The target is a RidA family protein from Pseudomonadota.

Target sequence: MIHPGNASTSTGVNMRKVIKTGLPDGSAPVEWATVGGKTLYTASIPIHADGSIETGDIATQTELTLQNLKQTIEAAGGSMDDYTQLQVILTDKQYFEGMNAVYRQFFNAPFPNRATIIADLMVPGAKIEIIANAYLEQ

Starting minibinder sequence: GMEEIMDKIARFFEEREVDFVRGKDEIITYINEETLDELVEFLGLDGKSDETIEYDDFVANVSMKKVNRPDTWLVVFEFEEKQ

A model of the two together, with the target as the first chain:
């Protein structure tokens, strides 16, 4: 009908797109994954499909967190090989070795870029959270 | 002691040519179900579920999780001194 034809129309403007990952929805004002242009942005925690948090050892938490990351990229049409940068947040330095033991099961050379830091996390019981970026081919 | 038990578990995996990661107080491995059945019998465990093994001066917490890969279990030992 009427063109939304004010001079500053949003024609051709790409908004961020939400990826429906299948991970359980929470009450916080966030999405599991968004895409701007060809770049996927996501953060992953050790959450089970029922919404409960895995509170066990670091290896168990990392396995679940990386499985969730895999589910996310697959929902976007990619694979783990499309991740370009990961930021691994651990709550304690002692978790580094156990995290790596699991991490090497999910990636092959050439590996994505990575930084690992120590910080407290907002999710109770979580020992790990991963922030990740991926580049999506057309 | 703890070191002796950790050595025993490490030898179990070495004899089967199973890769594992050993830290100060943990052992982490991915094994198939056949190896897991042998491990459960070797340690005298009740089954393929999380369990605590009590020793004189320490405990071993064992986690056993079927992961989303064919015939693959994540097995984690965490050792801690008794309070």

Every complex described here is a computed model, so the binding outcomes are predictions rather than measurements.

## Design 1: Y30M, K65N, R69T

Per the model, Y30M, K65N and R69T probably impair recognition severely relative to the starting binder, our initial reference. In the reference, binder Y30 hydrogen-bonds to target E63 and rests against target Q105, binder R69 forms a salt bridge with that same glutamate, and binder K65 lies against target T60. The variant cannot be placed reliably, perhaps because the glutamate loses its polar partners.

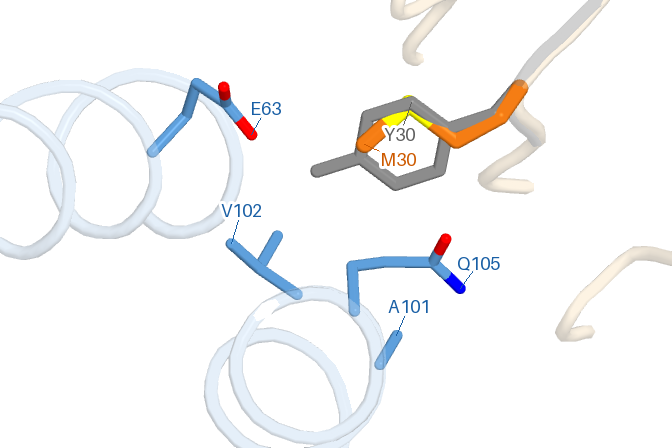
Y30M overlaid on the reference pose, with the old side chain gray, the new one orange, and target E63, A101, V102 and Q105 blue. Each close-up shows one of several predicted models, with close polar atoms joined by dashes; the text goes by what most predictions agree on, which may be fewer bonds.

## Design 2: D50R, N68K

In this model, D50R and N68K appear to leave binding about the same. Binder position 50, previously without a steady contact, gains a salt bridge to target D57, while the longer K68 settles against target Q67, which asparagine only grazed. Plausible new contacts need not bring a net gain, and the reference stays.

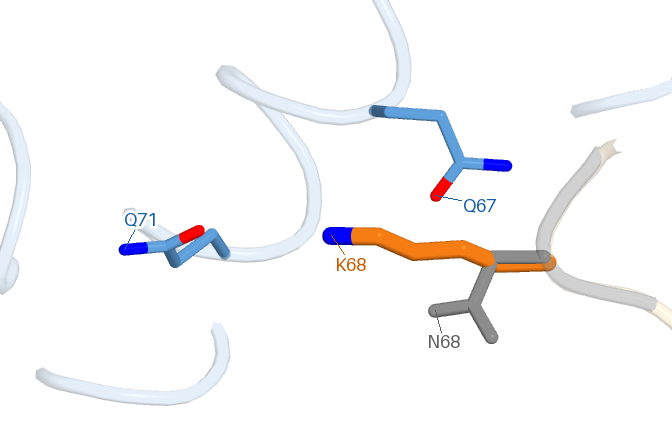
N68K beside target Q67 and Q71.

## Design 3: I28K, K65A, R69I

The binder bearing I28K, K65A and R69I is predicted to stick far worse than the reference, and has no dependable placement. Binder I28 originally covers target A59, G98 and A101, a nonpolar patch where burying lysine's charge should be costly. The side chains that met target T60 and E63 change too, so the blame cannot be assigned.

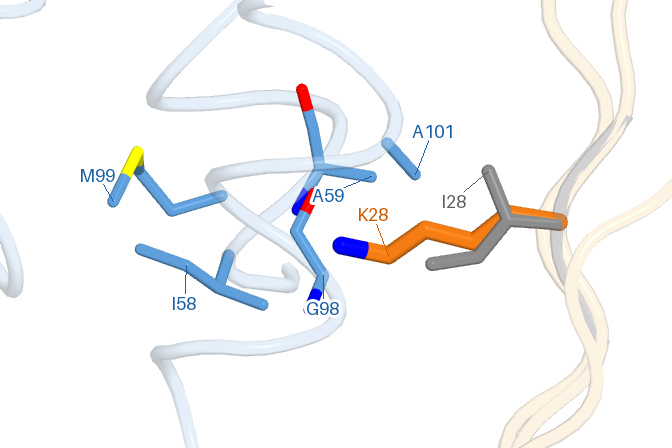
I28K overlaid on the reference pose near target A59, G98 and A101.

## Design 4: R22K, L74S

For R22K with L74S, the predicted verdict is a greatly impaired binder. Binder R22 only brushes target E97, whereas binder L74, on strand 5, presses against target E63. A small, polar serine may withdraw that packing, though there is no trustworthy complex to check.

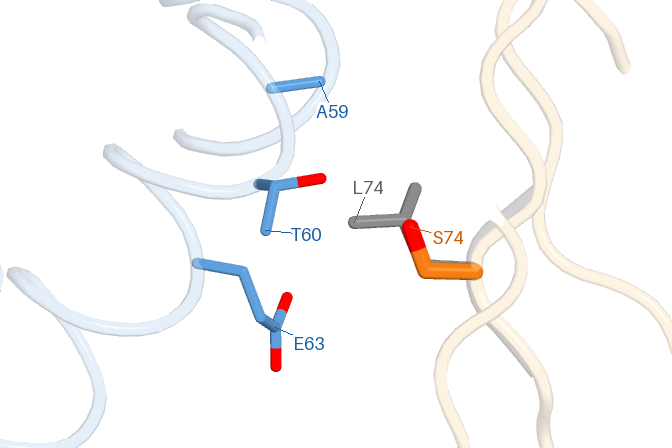
L74S overlaid on the reference pose near target A59, T60 and E63.

## Design 5: E26M, N68K

Per the model, E26M and N68K probably enhance recognition of the target. Binder K68 again lies against target Q67, while binder position 26, on strand 2, only skims target I58 and G98 before and after. Methionine may suit this spot because it removes a negative charge facing an acidic surface. Design 2 hints that N68K is insufficient alone, but neither mutation is isolated. Both carry forward in the new reference.

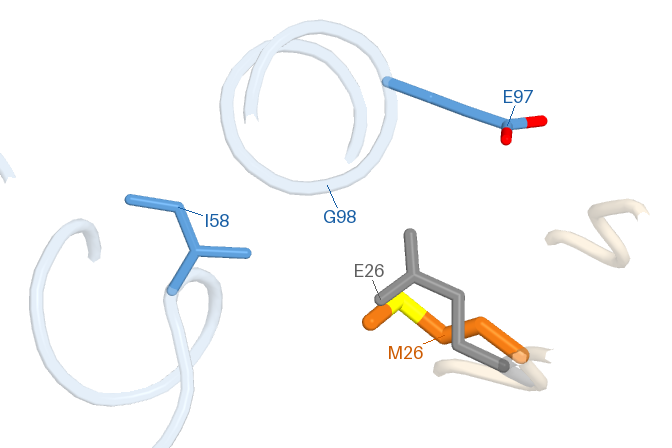
E26M beside target I58, E97 and G98.

## Design 6: I5V, N32S, E81R

In this model, I5V, N32S and E81R appear to make the binder neither better nor worse. They sit in its first helix, a loop and strand 5, with no lasting target contact before or after. None is kept.

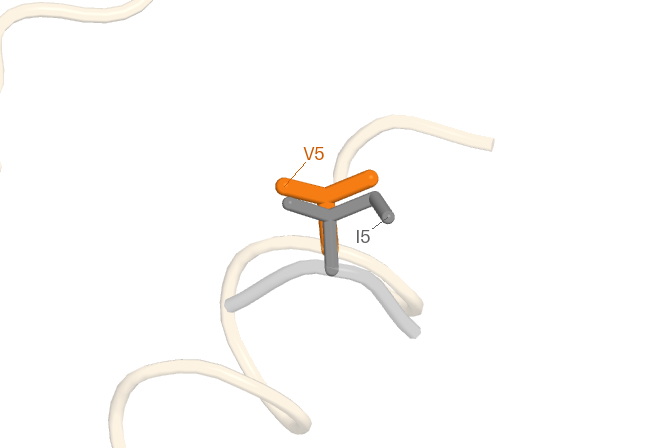
I5V, with no target residue near enough to draw.

## Design 7: N32S, K48S

The binder bearing N32S and K48S is expected to stick about as well as the reference. Neither loop position engages the target in either version. Binder M26 makes firmer contact with target G98, without evident benefit, and the reference stands.

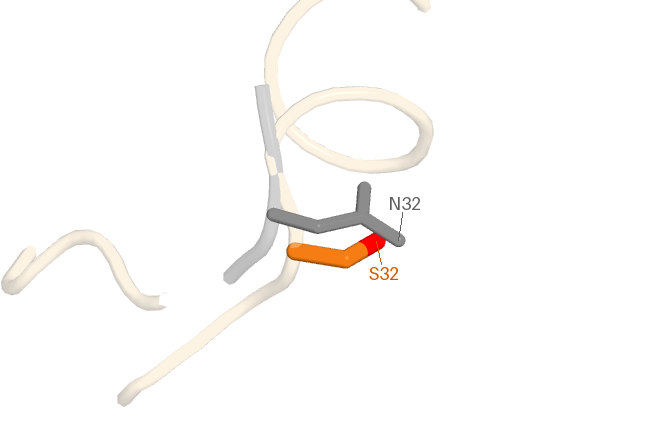
N32S, with no target residue within drawing range.

## Design 8: G23L, D50R, K65L

For G23L, D50R and K65L, the computed verdict is a greatly improved binder. On binder strand 1, L23 lays a side chain against target E97, which glycine scarcely reached. Binder R50 replaces an unengaged aspartate and forms a salt bridge with target E54. Binder position 65 shifts from target T60 to E63, where leucine plausibly covers the glutamate's nonpolar stem.

Elsewhere, binder M26 settles onto target D57 and I58, and binder S63 hydrogen-bonds to that aspartate. The close approach of like charges between binder E78 and target D57 disappears, as does the salt bridge from binder R69 to target E63. All three mutations enter the new reference, their separate contributions unknown.

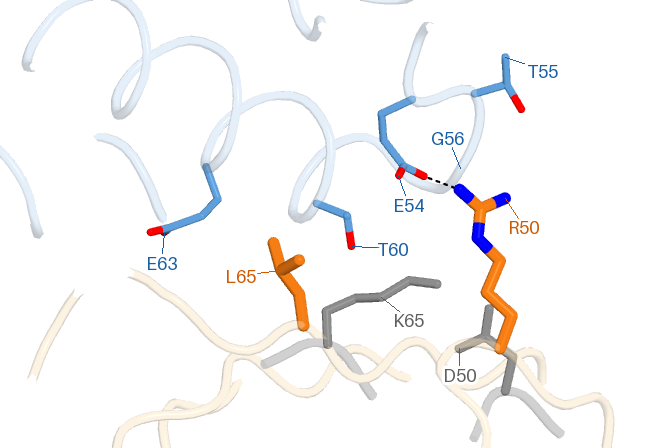
K65L and D50R with target E54, T60 and E63.

## Design 9: I28A, V67A, V76P

Per the model, I28A, V67A and V76P probably damage recognition heavily, and no credible complex emerges. In the reference, binder I28 meets target A59, binder V67 meets target E63, and binder V76 meets target D57 and A59. The alanines offer less packing surface, and proline, lacking a backbone NH, may disrupt strand 5.

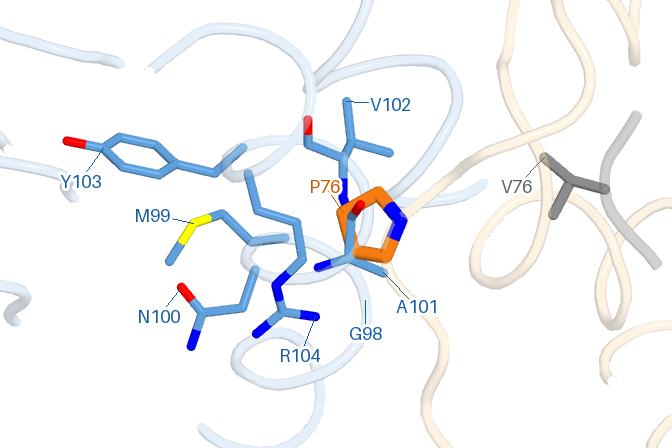
V76P overlaid on the reference pose, with target residues G98 through R104.

## Design 10: S63A, V67I, R69K

In this model, S63A, V67I and R69K appear to leave binding far worse. Alanine lacks the hydroxyl through which binder S63 bonded to target D57. Binder position 67 leaves target E63, and position 69 loses its faint touch on target Q105. Binder M26 and K68 also part from target D57 and Q67, respectively, suggesting that these conservative mutations together shift the whole binder.

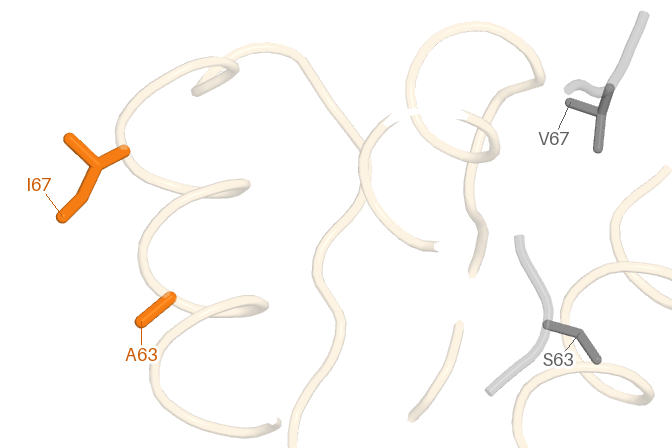
S63A and V67I, with the reference binder overlaid on the new pose and no target residue close enough to draw.

## Design 11: G1S, R50D, L65K

The binder bearing G1S, R50D and L65K is predicted to hold the target far less well. It loses the salt bridge to target E54 and the hydrogen bond to target D57, while binder K65 returns to target T60. Binder R69 regains its bridge to target E63, which does not compensate. Since binder position 1 makes no steady contact, R50, L65 or both probably matter even with L23 present.

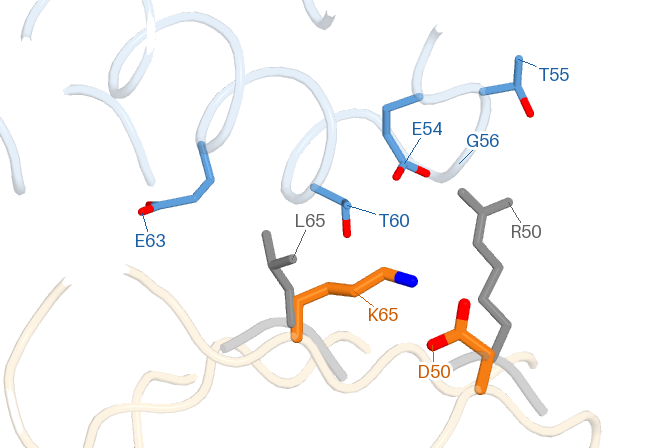
L65K and R50D with target E54, T60 and E63.

## Design 12: V21M, M26L

For V21M with M26L, the modelled verdict is a severely impaired binder that cannot be positioned with confidence. In the reference, binder V21 sits against target A101, and binder M26 against target D57 and I58. Both replacements remain hydrophobic, so length or branching may be the problem.

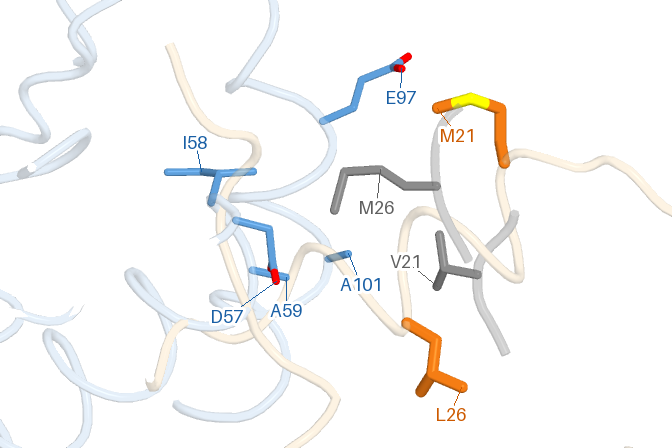
M26L and V21M overlaid on the reference pose near target D57, I58 and A101.

## Design 13: L23V, E78R

Per the model, L23V and E78R probably weaken recognition greatly. Binder V23 still contacts target E97, and binder R78, despite its complementary charge, only grazes target D57, as the glutamate did. The visible losses are indirect: binder M26 and S63 both let go of that aspartate. The local contacts do not explain why.

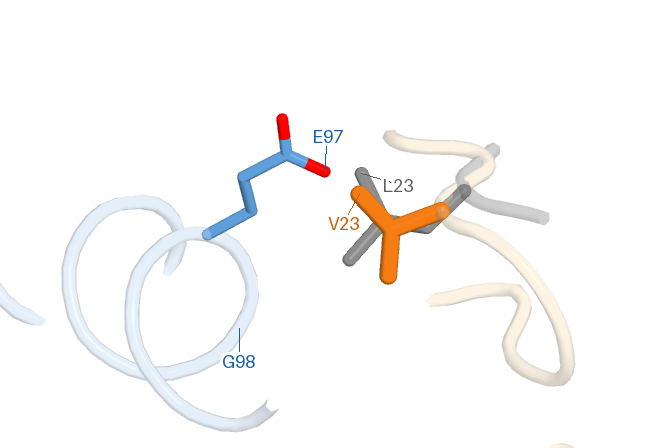
L23V beside target E97 and G98.

## Design 14: L23I, I28F, E78K

In this model, L23I, I28F and E78K appear to leave the binder worse at binding. Binder I23 stays on target E97, and binder K78 loses the faint contact with target D57. The larger F28 reaches beyond target A59 to A101 and V102, but binder M26 comes off target I58 and binder V76 off target A59. The ring may be wedging its neighbours away.

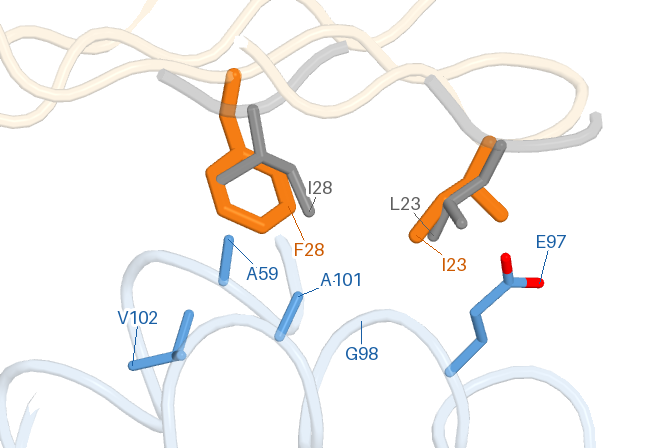
I28F and L23I with target A59, E97, A101 and V102.

## Design 15: I28V, L65Y, K68D

The binder bearing I28V, L65Y and K68D is expected to stick far worse than the reference. Binder V28 retains target A59, but the bulky Y65 trades target E63 for H48 and T60. Binder D68 hardly reaches target Q67, and binder M26 slips off target D57. Altered packing and added negative charge near an acidic surface could both contribute.

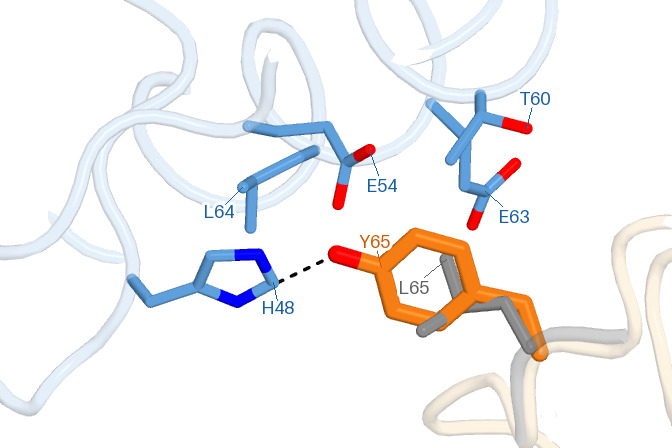
L65Y with target H48, T60 and E63.

## Design 16: V21Y, R50P

For V21Y with R50P, the predicted verdict is an impaired binder. Binder Y21 keeps target A101, adds packing against target R104 and hydrogen-bonds to target Q105. Binder P50, however, gives up the salt bridge to target E54 and may distort strand 3. That cost could mask a useful tyrosine, but the pair cannot tell us.

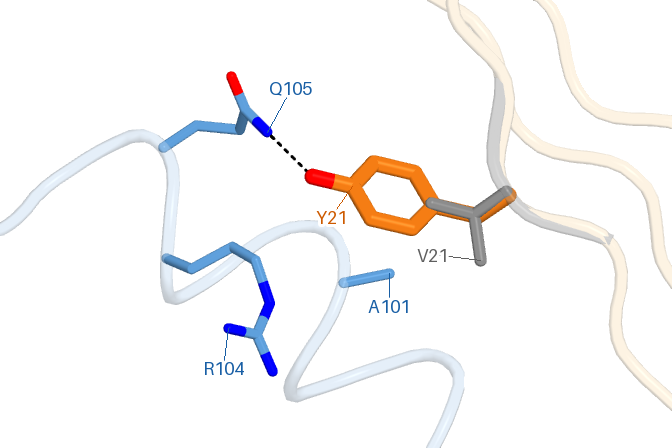
V21Y beside target A101, R104 and Q105.

## Design 17: I28M, L74I, E78M

Per the model, I28M, L74I and E78M probably reduce recognition sharply, leaving the binding geometry unresolved. In the reference, binder I28 and L74 rest on target A59 and E63, respectively, while binder E78 only skims target D57. Reshaping the first two side chains may spoil a close fit.

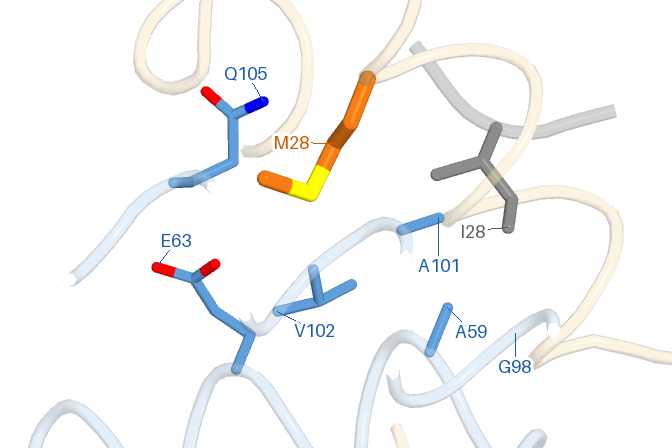
I28M overlaid on the reference pose near target A59, G98, A101 and V102.

## Design 18: L74R, V76N

In this model, L74R and V76N appear to make binding far worse, with no reliable placement. The original strand 5 side chains provide nonpolar packing against target E63, D57 and A59. Arginine might seem a natural partner for glutamate, but burying polar groups here probably costs more than charge pairing returns.

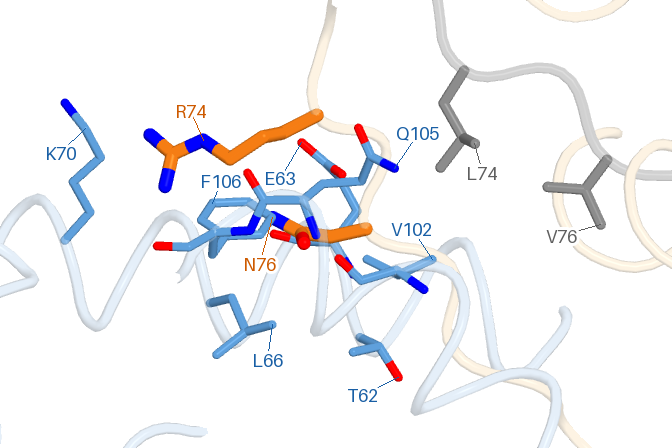
V76N and L74R overlaid on the reference pose, with target T62, E63, L66 and Q105.

## What the target favors

The best predicted binder overall is design 8, which carries G23L, E26M, D50R, K65L and N68K. It is modelled to bind far better than the start, with a confidently placed interface.

Final sequence: GMEEIMDKIARFFEEREVDFVRLKDMIITYINEETLDELVEFLGLDGKSRETIEYDDFVANVSMLKVKRPDTWLVVFEFEEKQ

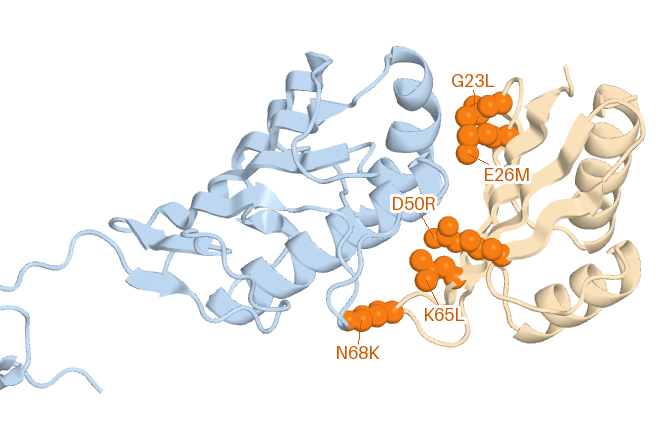
The final complex, with the target pale blue, the binder pale orange and side chains that differ from the start as orange spheres.

The predictions favor a closely fitted, mostly hydrophobic binder face, even though the target site is acidic. On binder strands 1 and 2, V21 meets target A101, L23 meets target E97, flexible M26 meets target D57 and I58, and I28 meets target A59. Binder V76 covers target D57 and A59, while the binder's aliphatic L65, V67 and L74 gather around target E63.

Polar side chains complete the favored interface. The binder's arginine at 50 pairs with target E54, its small hydroxyl-bearing S63 bonds to target D57, and its long K68 reaches target Q67. Binder Y30 supplies a hydroxyl for target E63 and packing for target Q105.

The predictions disfavor polar or charged replacements at binder positions 28, 74 and 76, prolines in strands, and aspartate at 50 or 68. Variants that reshape the established hydrophobic side chains or put a positive charge at binder position 78 also fare poorly. Because every design combines mutations, these preferences are inferences about groups of changes rather than rules for single residues.